# Side-chain replacements in a minibinder against gamma-glutamylcyclotransferase

The target is gamma-glutamylcyclotransferase from Novosphingobium.

Target sequence: MRFFLYGTLLAGSGNGVATDLHRKLAPGSPAEARGSLFAVPDPDGWYPALMHDPEGGPVRGVMHETLPPFSEADLAALDAYEGADYVRAEIPVEDGGLTFMAHAWVWAGALPSGAEPVPDGDFAAFLMRRGLRGFGFAG

Starting binder: MLEALKELLKNYPGIDAREAYRKARKAINELYKKGKVKKSFRKLSRENPKEFLEIFEEFLKELRKEEEK

The predicted pose of the binder on its target:
């Protein structure tokens, strides 16, 4: 099973769910999805919201394969952690010129007040340019 | 914490855990903005995972009660 991670589940994000998840994943490979990326403000720092669009711009992230065992209960817990603002969908992800289908948590609803576009799809660069603190980390 | 979340959700079959999370986050963050609690929901989940799980379960129980009506 493949994941495209670009937010709070990235390695080194600092939360216990991400830490536990990465014990179940093979090492990651830098990858890109297509769509629009937004930065959403939060009291603990900013976080990215991917709005998937096959005709959109590049969005940077990391692709991982799961290690066995990996179960539907693991997916349900990750879906719960991500919450109702995201929905999990299989999307095309590019890695080294090849296209793979990967699960990603994409933004499901309206963007909250104060969300800002990240036109180059590079959330870590957005944080650095603005001197902002992100939730948990760079991808 | 992933295993703890898995164990917790076993007790709430059919309950919309994603909606429970959204409600819990909204409630705690509103109190945080008003200065009534010292940690946002994300900070609480990172720094005090047991307390985070207890609050999340309160909202799972709330949704379960609503479905029983």
């Amino acid at each position: 099973m493949r994941f495209f991670l670009y937010g709070t589940l990235l390695a080194g994000s600092g939360n216990g769910v991400a830490t536990d998840l990465h014990r179940k994943l093979a090492p990651g490979s830098p990858a890109e999805a297509r769509g629009s990326l937004f930065a959403v403000p939060d009291p603990d720092g900013w976080y990215p919201a991917l709005m998937h669009d096959p005709e959109g711009g590049p969005v940077r992230g990391v692709m991982h394969e799961t290690l066995p065992p990996f179960s539907e209960a693991d997916l349900a817990a990750l879906d719960a952690y991500e919450g109702a603002d995201y929905v999990r969908a299989e999307i095309p992800v590019e890695d080294g010129g090849l296209t793979f289908m990967a699960h990603a948590w994409v933004w499901a609803g309206a963007l909250p007040s104060g969300a800002e576009p990240v036109p180059d799809g590079d959330f870590a660069a957005f944080l650095m340019r603005r001197g902002l603190r992100g939730f948990g980390f760079a991808g | 914490m992933l295993e703890a979340l898995k164990e917790l959700l076993k007790n709430y079959p059919g309950i919309d855990a994603r909606e429970a999370y959204r409600k819990a986050r909204k409630a705690i963050n509103e109190l945080y903005k008003k200065g009534k609690v010292k940690k946002s929901f994300r900070k609480l989940s990172r720094e005090n995972p047991k307390e985070f799980l207890e609050i999340f379960e309160e909202f799972l129980k709330e949704l379960r009660k609503e479905e029983e009506k």

All structures and outcomes here come from computation, and no affinity has been measured.

## The binder's first helix

The first step is Lys6→Arg. The binder's Lys6 lies against target Ala73 and Asp74, forming a salt bridge with the aspartate, close to the like charge of target Lys24. The mutant should bind less avidly than the template, which is still the starting design. It has no reliable pose. Since the charge is conserved, arginine's bulkier tip may be the difficulty.

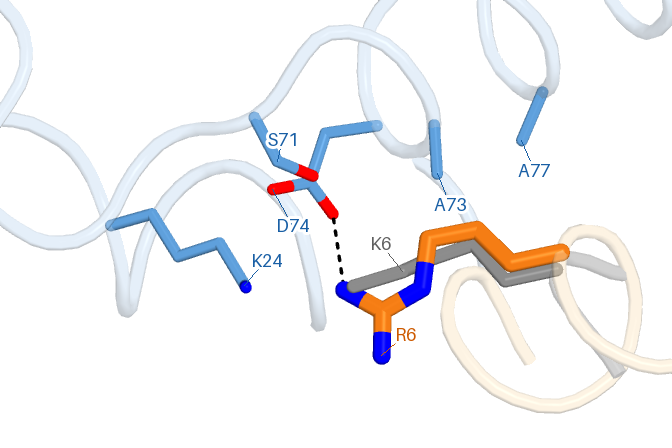
Lys6→Arg near target Lys24, Ala73 and Asp74, with the old side chain gray, the new one orange and target residues blue. Dashes in these pictures mark polar contacts in a single prediction; the text follows the consensus of the predictions, so the two can differ.

Next comes Leu9→Val + Arg22→Phe. Binder Leu9 grazes target Ala76, Ala77 and Ala80, while Arg22, in helix 2, rests on target Ala84. The variant's predicted affinity decreases, and its placement becomes uncertain. Valine shortens the reach to the alanines and phenylalanine removes a charge near target Asp85, so either could be responsible.

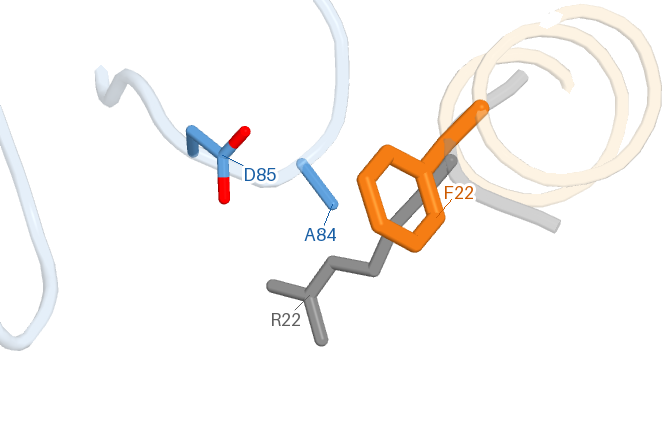
Arg22→Phe beside target Ala84 and Asp85.

Leu2→His changes a binder residue that nestles against target Asp20, Lys24 and Leu78 and hydrogen-bonds to Asp20 through its backbone. Modelled binding worsens, and no trustworthy pose emerges. A polar ring is probably a poor partner for Leu78 and the aliphatic stem of Lys24.

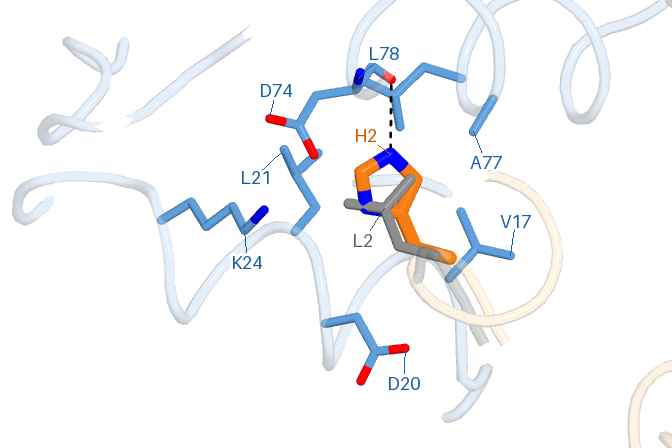
Leu2→His among target Asp20, Lys24 and Leu78.

Leu2→Ile alters the same contacts with an isomer of leucine. This mutant should also bind less avidly than the template, and it too cannot be placed with confidence. Hydrophobicity alone seems insufficient: isoleucine branches closer to the backbone, and the site may need leucine's shape.

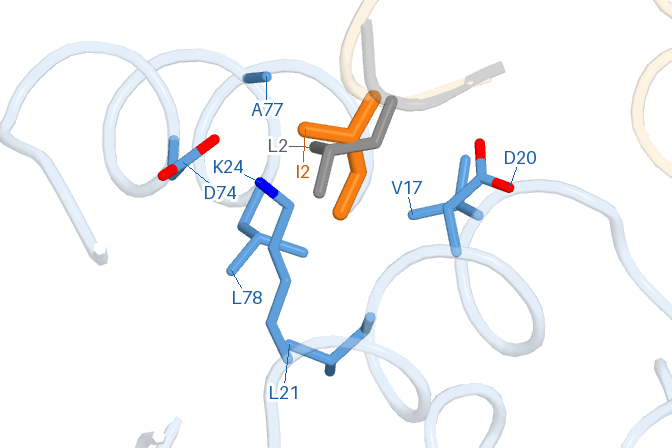
Leu2→Ile among target Asp20, Lys24 and Leu78.

## Helices 3 and 4 and the target's Asp44 loop

Glu67→Ala replaces a residue in the binder's helix 4 that has no steady contact with the target. Predicted affinity increases greatly, and this variant becomes the template. Ala67 makes no lasting contact either, but binder Ser45 gains a hydrogen bond to target Tyr81, and binder Arg46 now meets target Asn15. The effect appears indirect. Alanine favors helices, and losing a negative charge may suit this acidic target surface, but the contacts do not establish a cause.

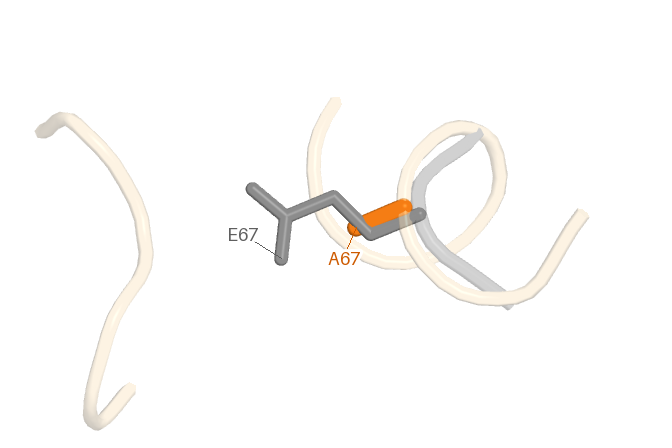
Glu67→Ala, with no target residue close enough to draw.

In Lys43→Arg + Arg64→Lys, the binder's Lys43 touches target Asp44, whereas Arg64 has no regular partner on the target. Computed binding improves, and both replacements enter the template. Arg43 adds a salt bridge to Asp44, while Lys64 stays out of the interface. Binder Arg25 gains a hydrogen bond to target Tyr47, binder Arg42 gains one to the backbone of target Trp46, and binder Arg46 is no longer near the like charge of target Arg133. The salt bridge is a plausible cause, although neither replacement is tested alone.

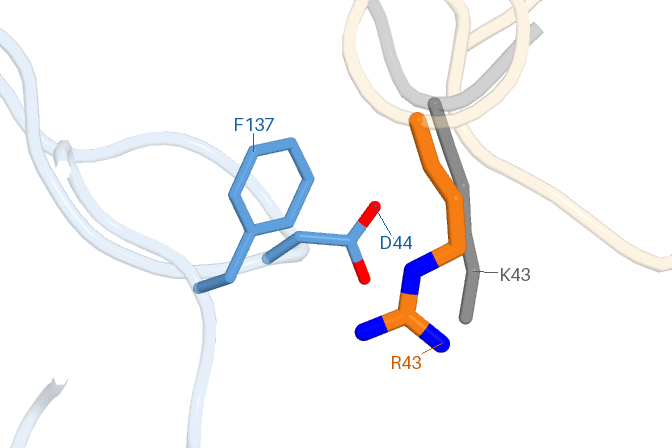
Lys43→Arg beside target Asp44 and Phe137.

The following step is Ser45→Glu, where the binder's serine touches and hydrogen-bonds to target Tyr81. The mutant should bind less avidly than the template. Glutamate keeps both interactions, but binder Leu5 shifts from target Ala77 to Tyr81, Arg42 loses its bond to target Trp46, and Arg46 leaves target Gly14. The larger, charged side chain may unsettle its neighbors.

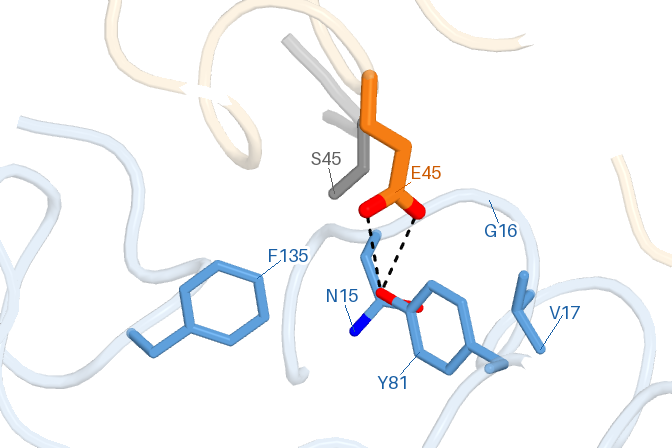
Ser45→Glu near target Asn15, Val17 and Tyr81.

Lys69→Gln changes the binder's C-terminal residue, which has no stable hold on the target. Predicted affinity increases, and Gln69 is carried forward. It remains off the interface. Elsewhere, binder Tyr21 gains contact with target Ala80 and binder Arg42 with target Phe137, while binder Arg25 loses a salt bridge to target Asp42. These distant shifts offer no clear explanation.

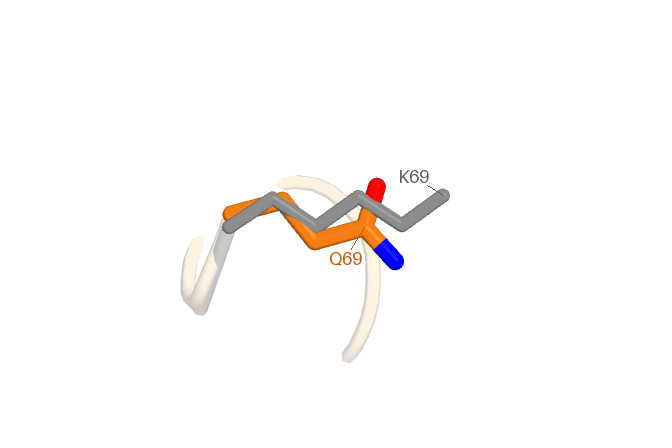
Lys69→Gln, with no target residue within drawing range.

Arg43→Phe replaces the binder arginine that leans on target Asp44 and pairs with its charge. Modelled binding worsens sharply, leaving no dependable pose. Lysine and arginine both complement the aspartate, and an uncharged aromatic ring presumably cannot stand in for them.

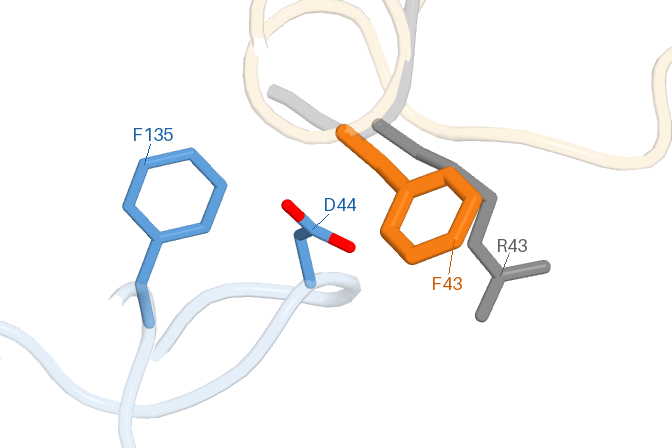
Arg43→Phe beside target Asp44 and Phe135.

## The binder's N-terminus and the surface around target Val17

In Met1→Asp + Arg25→Phe, binder Met1 covers target Gly16 and Val17, with a backbone hydrogen bond to Asp20. Binder Arg25 forms a salt bridge with target Asp85. The mutant should bind far less avidly than the template, and its docking is unresolved. Either change could do harm: one puts a negative charge by a nonpolar patch and Asp20, and the other removes an ion pair.

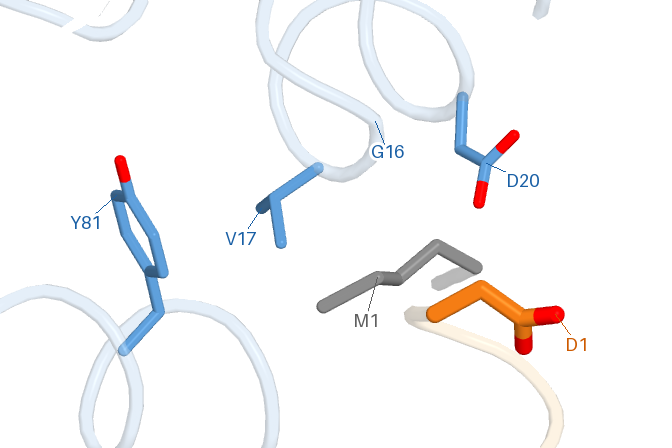
Met1→Asp near target Gly16, Val17 and Asp20.

Leu5→Asn + Ser45→Gly alters the binder's contacts with target Ala77 and Tyr81, respectively. Predicted affinity decreases steeply, and no convincing complex forms. Asparagine brings a polar group to a nonpolar contact, while glycine removes a side chain and may loosen helix 3. Their effects cannot be separated.

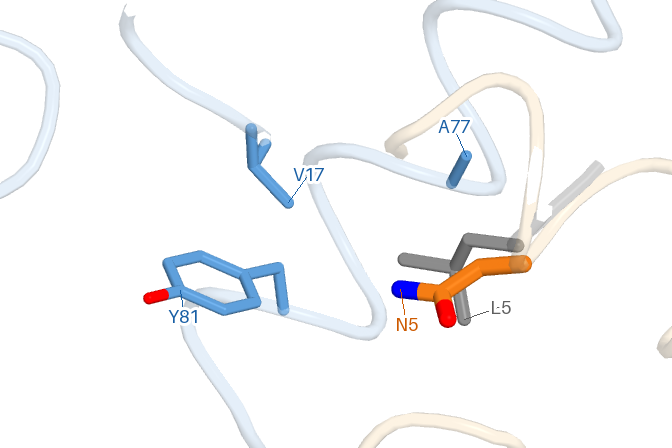
Leu5→Asn, laid onto the template's pose, near target Val17, Ala77 and Tyr81.

Leu2→Glu returns to the binder leucine seated against target Asp20, Lys24 and Leu78. Computed binding worsens greatly, with the binder's position left in doubt. Glutamate could in principle pair with Lys24, but it would also approach target Asp20 and Asp74. Together with histidine and isoleucine, it suggests that both leucine's shape and its nonpolar character matter.

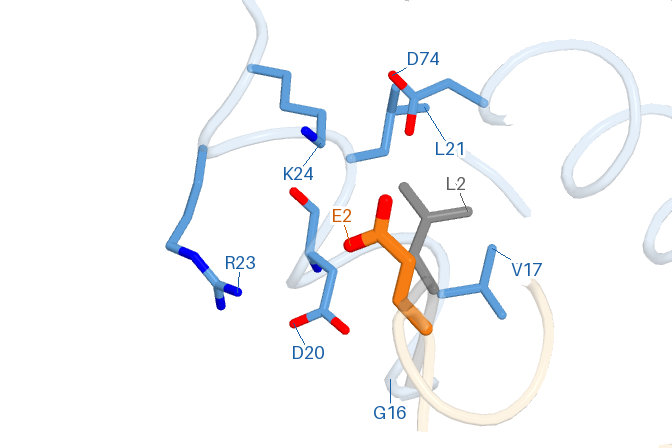
Leu2→Glu, overlaid on the template's pose, near target Asp20, Lys24 and Asp74.

## Helix 2 and the target's Asp79–Tyr86 stretch

Arg18→Asn shortens a binder side chain that runs across target Asp79, Gly83 and Ala84 and hydrogen-bonds to the backbone of Tyr86. The backbone of Arg18 also bonds to that of Ala84. The mutant should bind much less avidly than the template, and it finds no credible pose. Asparagine probably lacks the reach and charge that suit this acidic stretch.

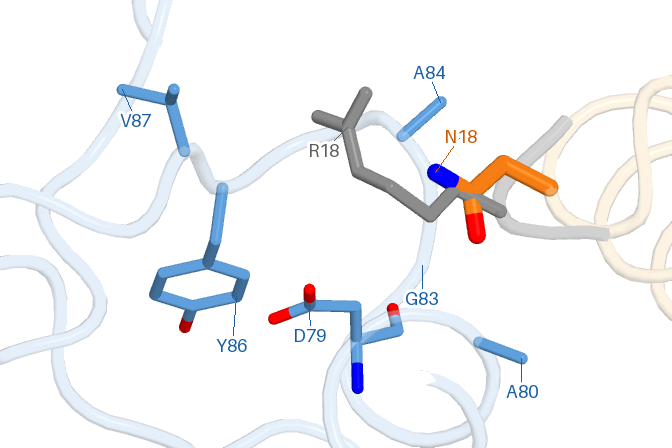
Arg18→Asn near target Asp79, Gly83, Ala84 and Tyr86.

Lys33→Leu + Phe52→Gly removes a binder lysine touching target Pro43 and a helix 4 phenylalanine touching target Tyr81. Predicted affinity falls a long way, and the arrangement of the complex is uncertain. Glycine strips away an aromatic contact and could weaken the binder's fold, though Leu33 may contribute too.

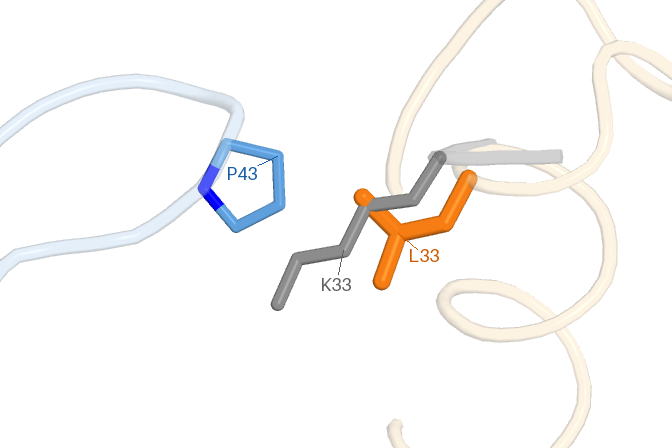
Lys33→Leu beside target Pro43.

Arg18→Gln + Tyr21→His changes the same binder arginine along with a tyrosine that spans target Ala80, Tyr81, Glu82 and Gly83. Modelled binding worsens greatly. Gln18 hydrogen-bonds to the backbones of target Asp79, Gly83 and Tyr86 but loses Ala84. His21 bonds to the backbone of Ala80 and still touches Tyr81 and Gly83. Binder Arg22 loses its salt bridge to target Asp85, and binder Asn29 its hydrogen bond to target Asp42. The new hydrogen bonds seem not to repay the lost charge and packing, but neither replacement can be singled out.

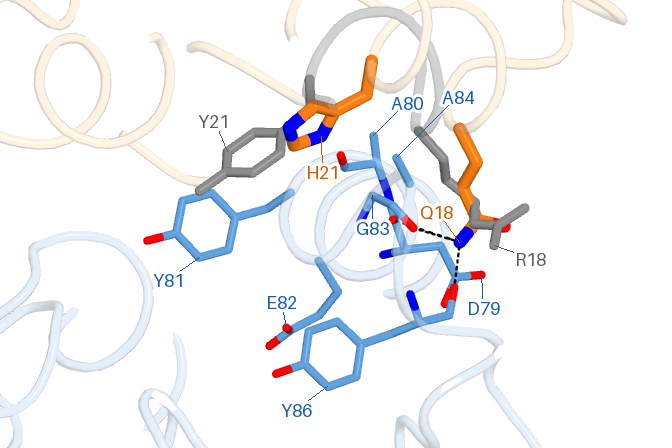
Arg18→Gln + Tyr21→His along target Asp79, Ala80, Tyr81, Gly83 and Tyr86.

Tyr21→Met replaces only that binder tyrosine, which lies over target Ala80 through Gly83. The mutant should bind more avidly than the template, and it is kept. Met21 retains Ala80, Tyr81 and Gly83 but releases Glu82. Binder Arg46 gains a hydrogen bond to the backbone of target Ser13, while binder Asn29 and Ser45 lose theirs to target Asp42 and Tyr81. A flexible, nonpolar side chain may fit this patch better than a ring with a polar group.

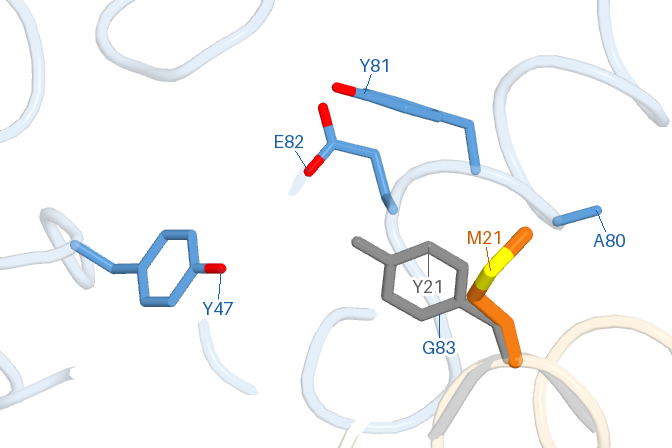
Tyr21→Met against target Ala80, Tyr81 and Gly83.

## The interface as a whole

The best design carries Tyr21→Met + Lys43→Arg + Arg64→Lys + Glu67→Ala + Lys69→Gln. It is predicted to bind far better than the starting design, with a confidently modelled interface.

Final binder: MLEALKELLKNYPGIDAREAMRKARKAINELYKKGKVKKSFRRLSRENPKEFLEIFEEFLKELKKEAEQ

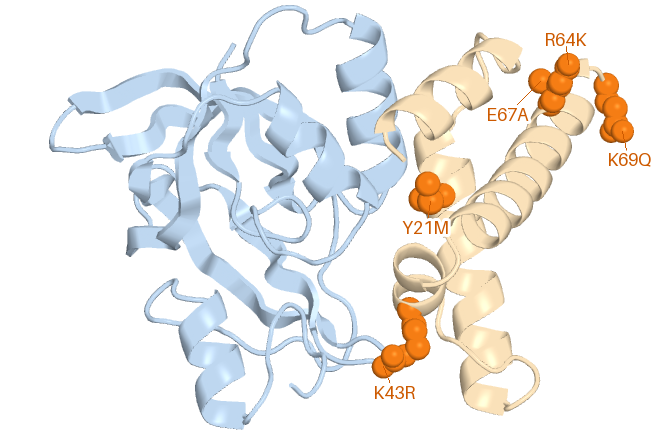
The final complex, with the target pale blue, the binder pale orange and side chains that differ from the start as orange spheres.

The predictions favor nonpolar contacts on the target's helices. These include leucine specifically at binder position 2, against target Lys24 and Leu78, and methionine at 21, over target Ala80 and Tyr81. Binder Met1, Leu5, Leu9 and Phe52 extend this surface, although they are changed only in paired replacements.

Around it, the predictions favor long, positive side chains: binder Lys6 at target Asp74, Arg18 along target Asp79–Tyr86, and Arg43 at target Asp44. Binder Arg25, Arg42 and Arg46 add hydrogen bonds to target Tyr47 and the neighboring backbone, or to the Ser13 loop. Away from the interface, alanine at binder position 67 and glutamine at 69 are preferred, for reasons that remain unclear.

The models argue against polar or β-branched residues at binder position 2, shorter neutral ones at 18, phenylalanine at 43 and glutamate at 45. Even a conservative swap, such as arginine at 6, can cost predicted affinity.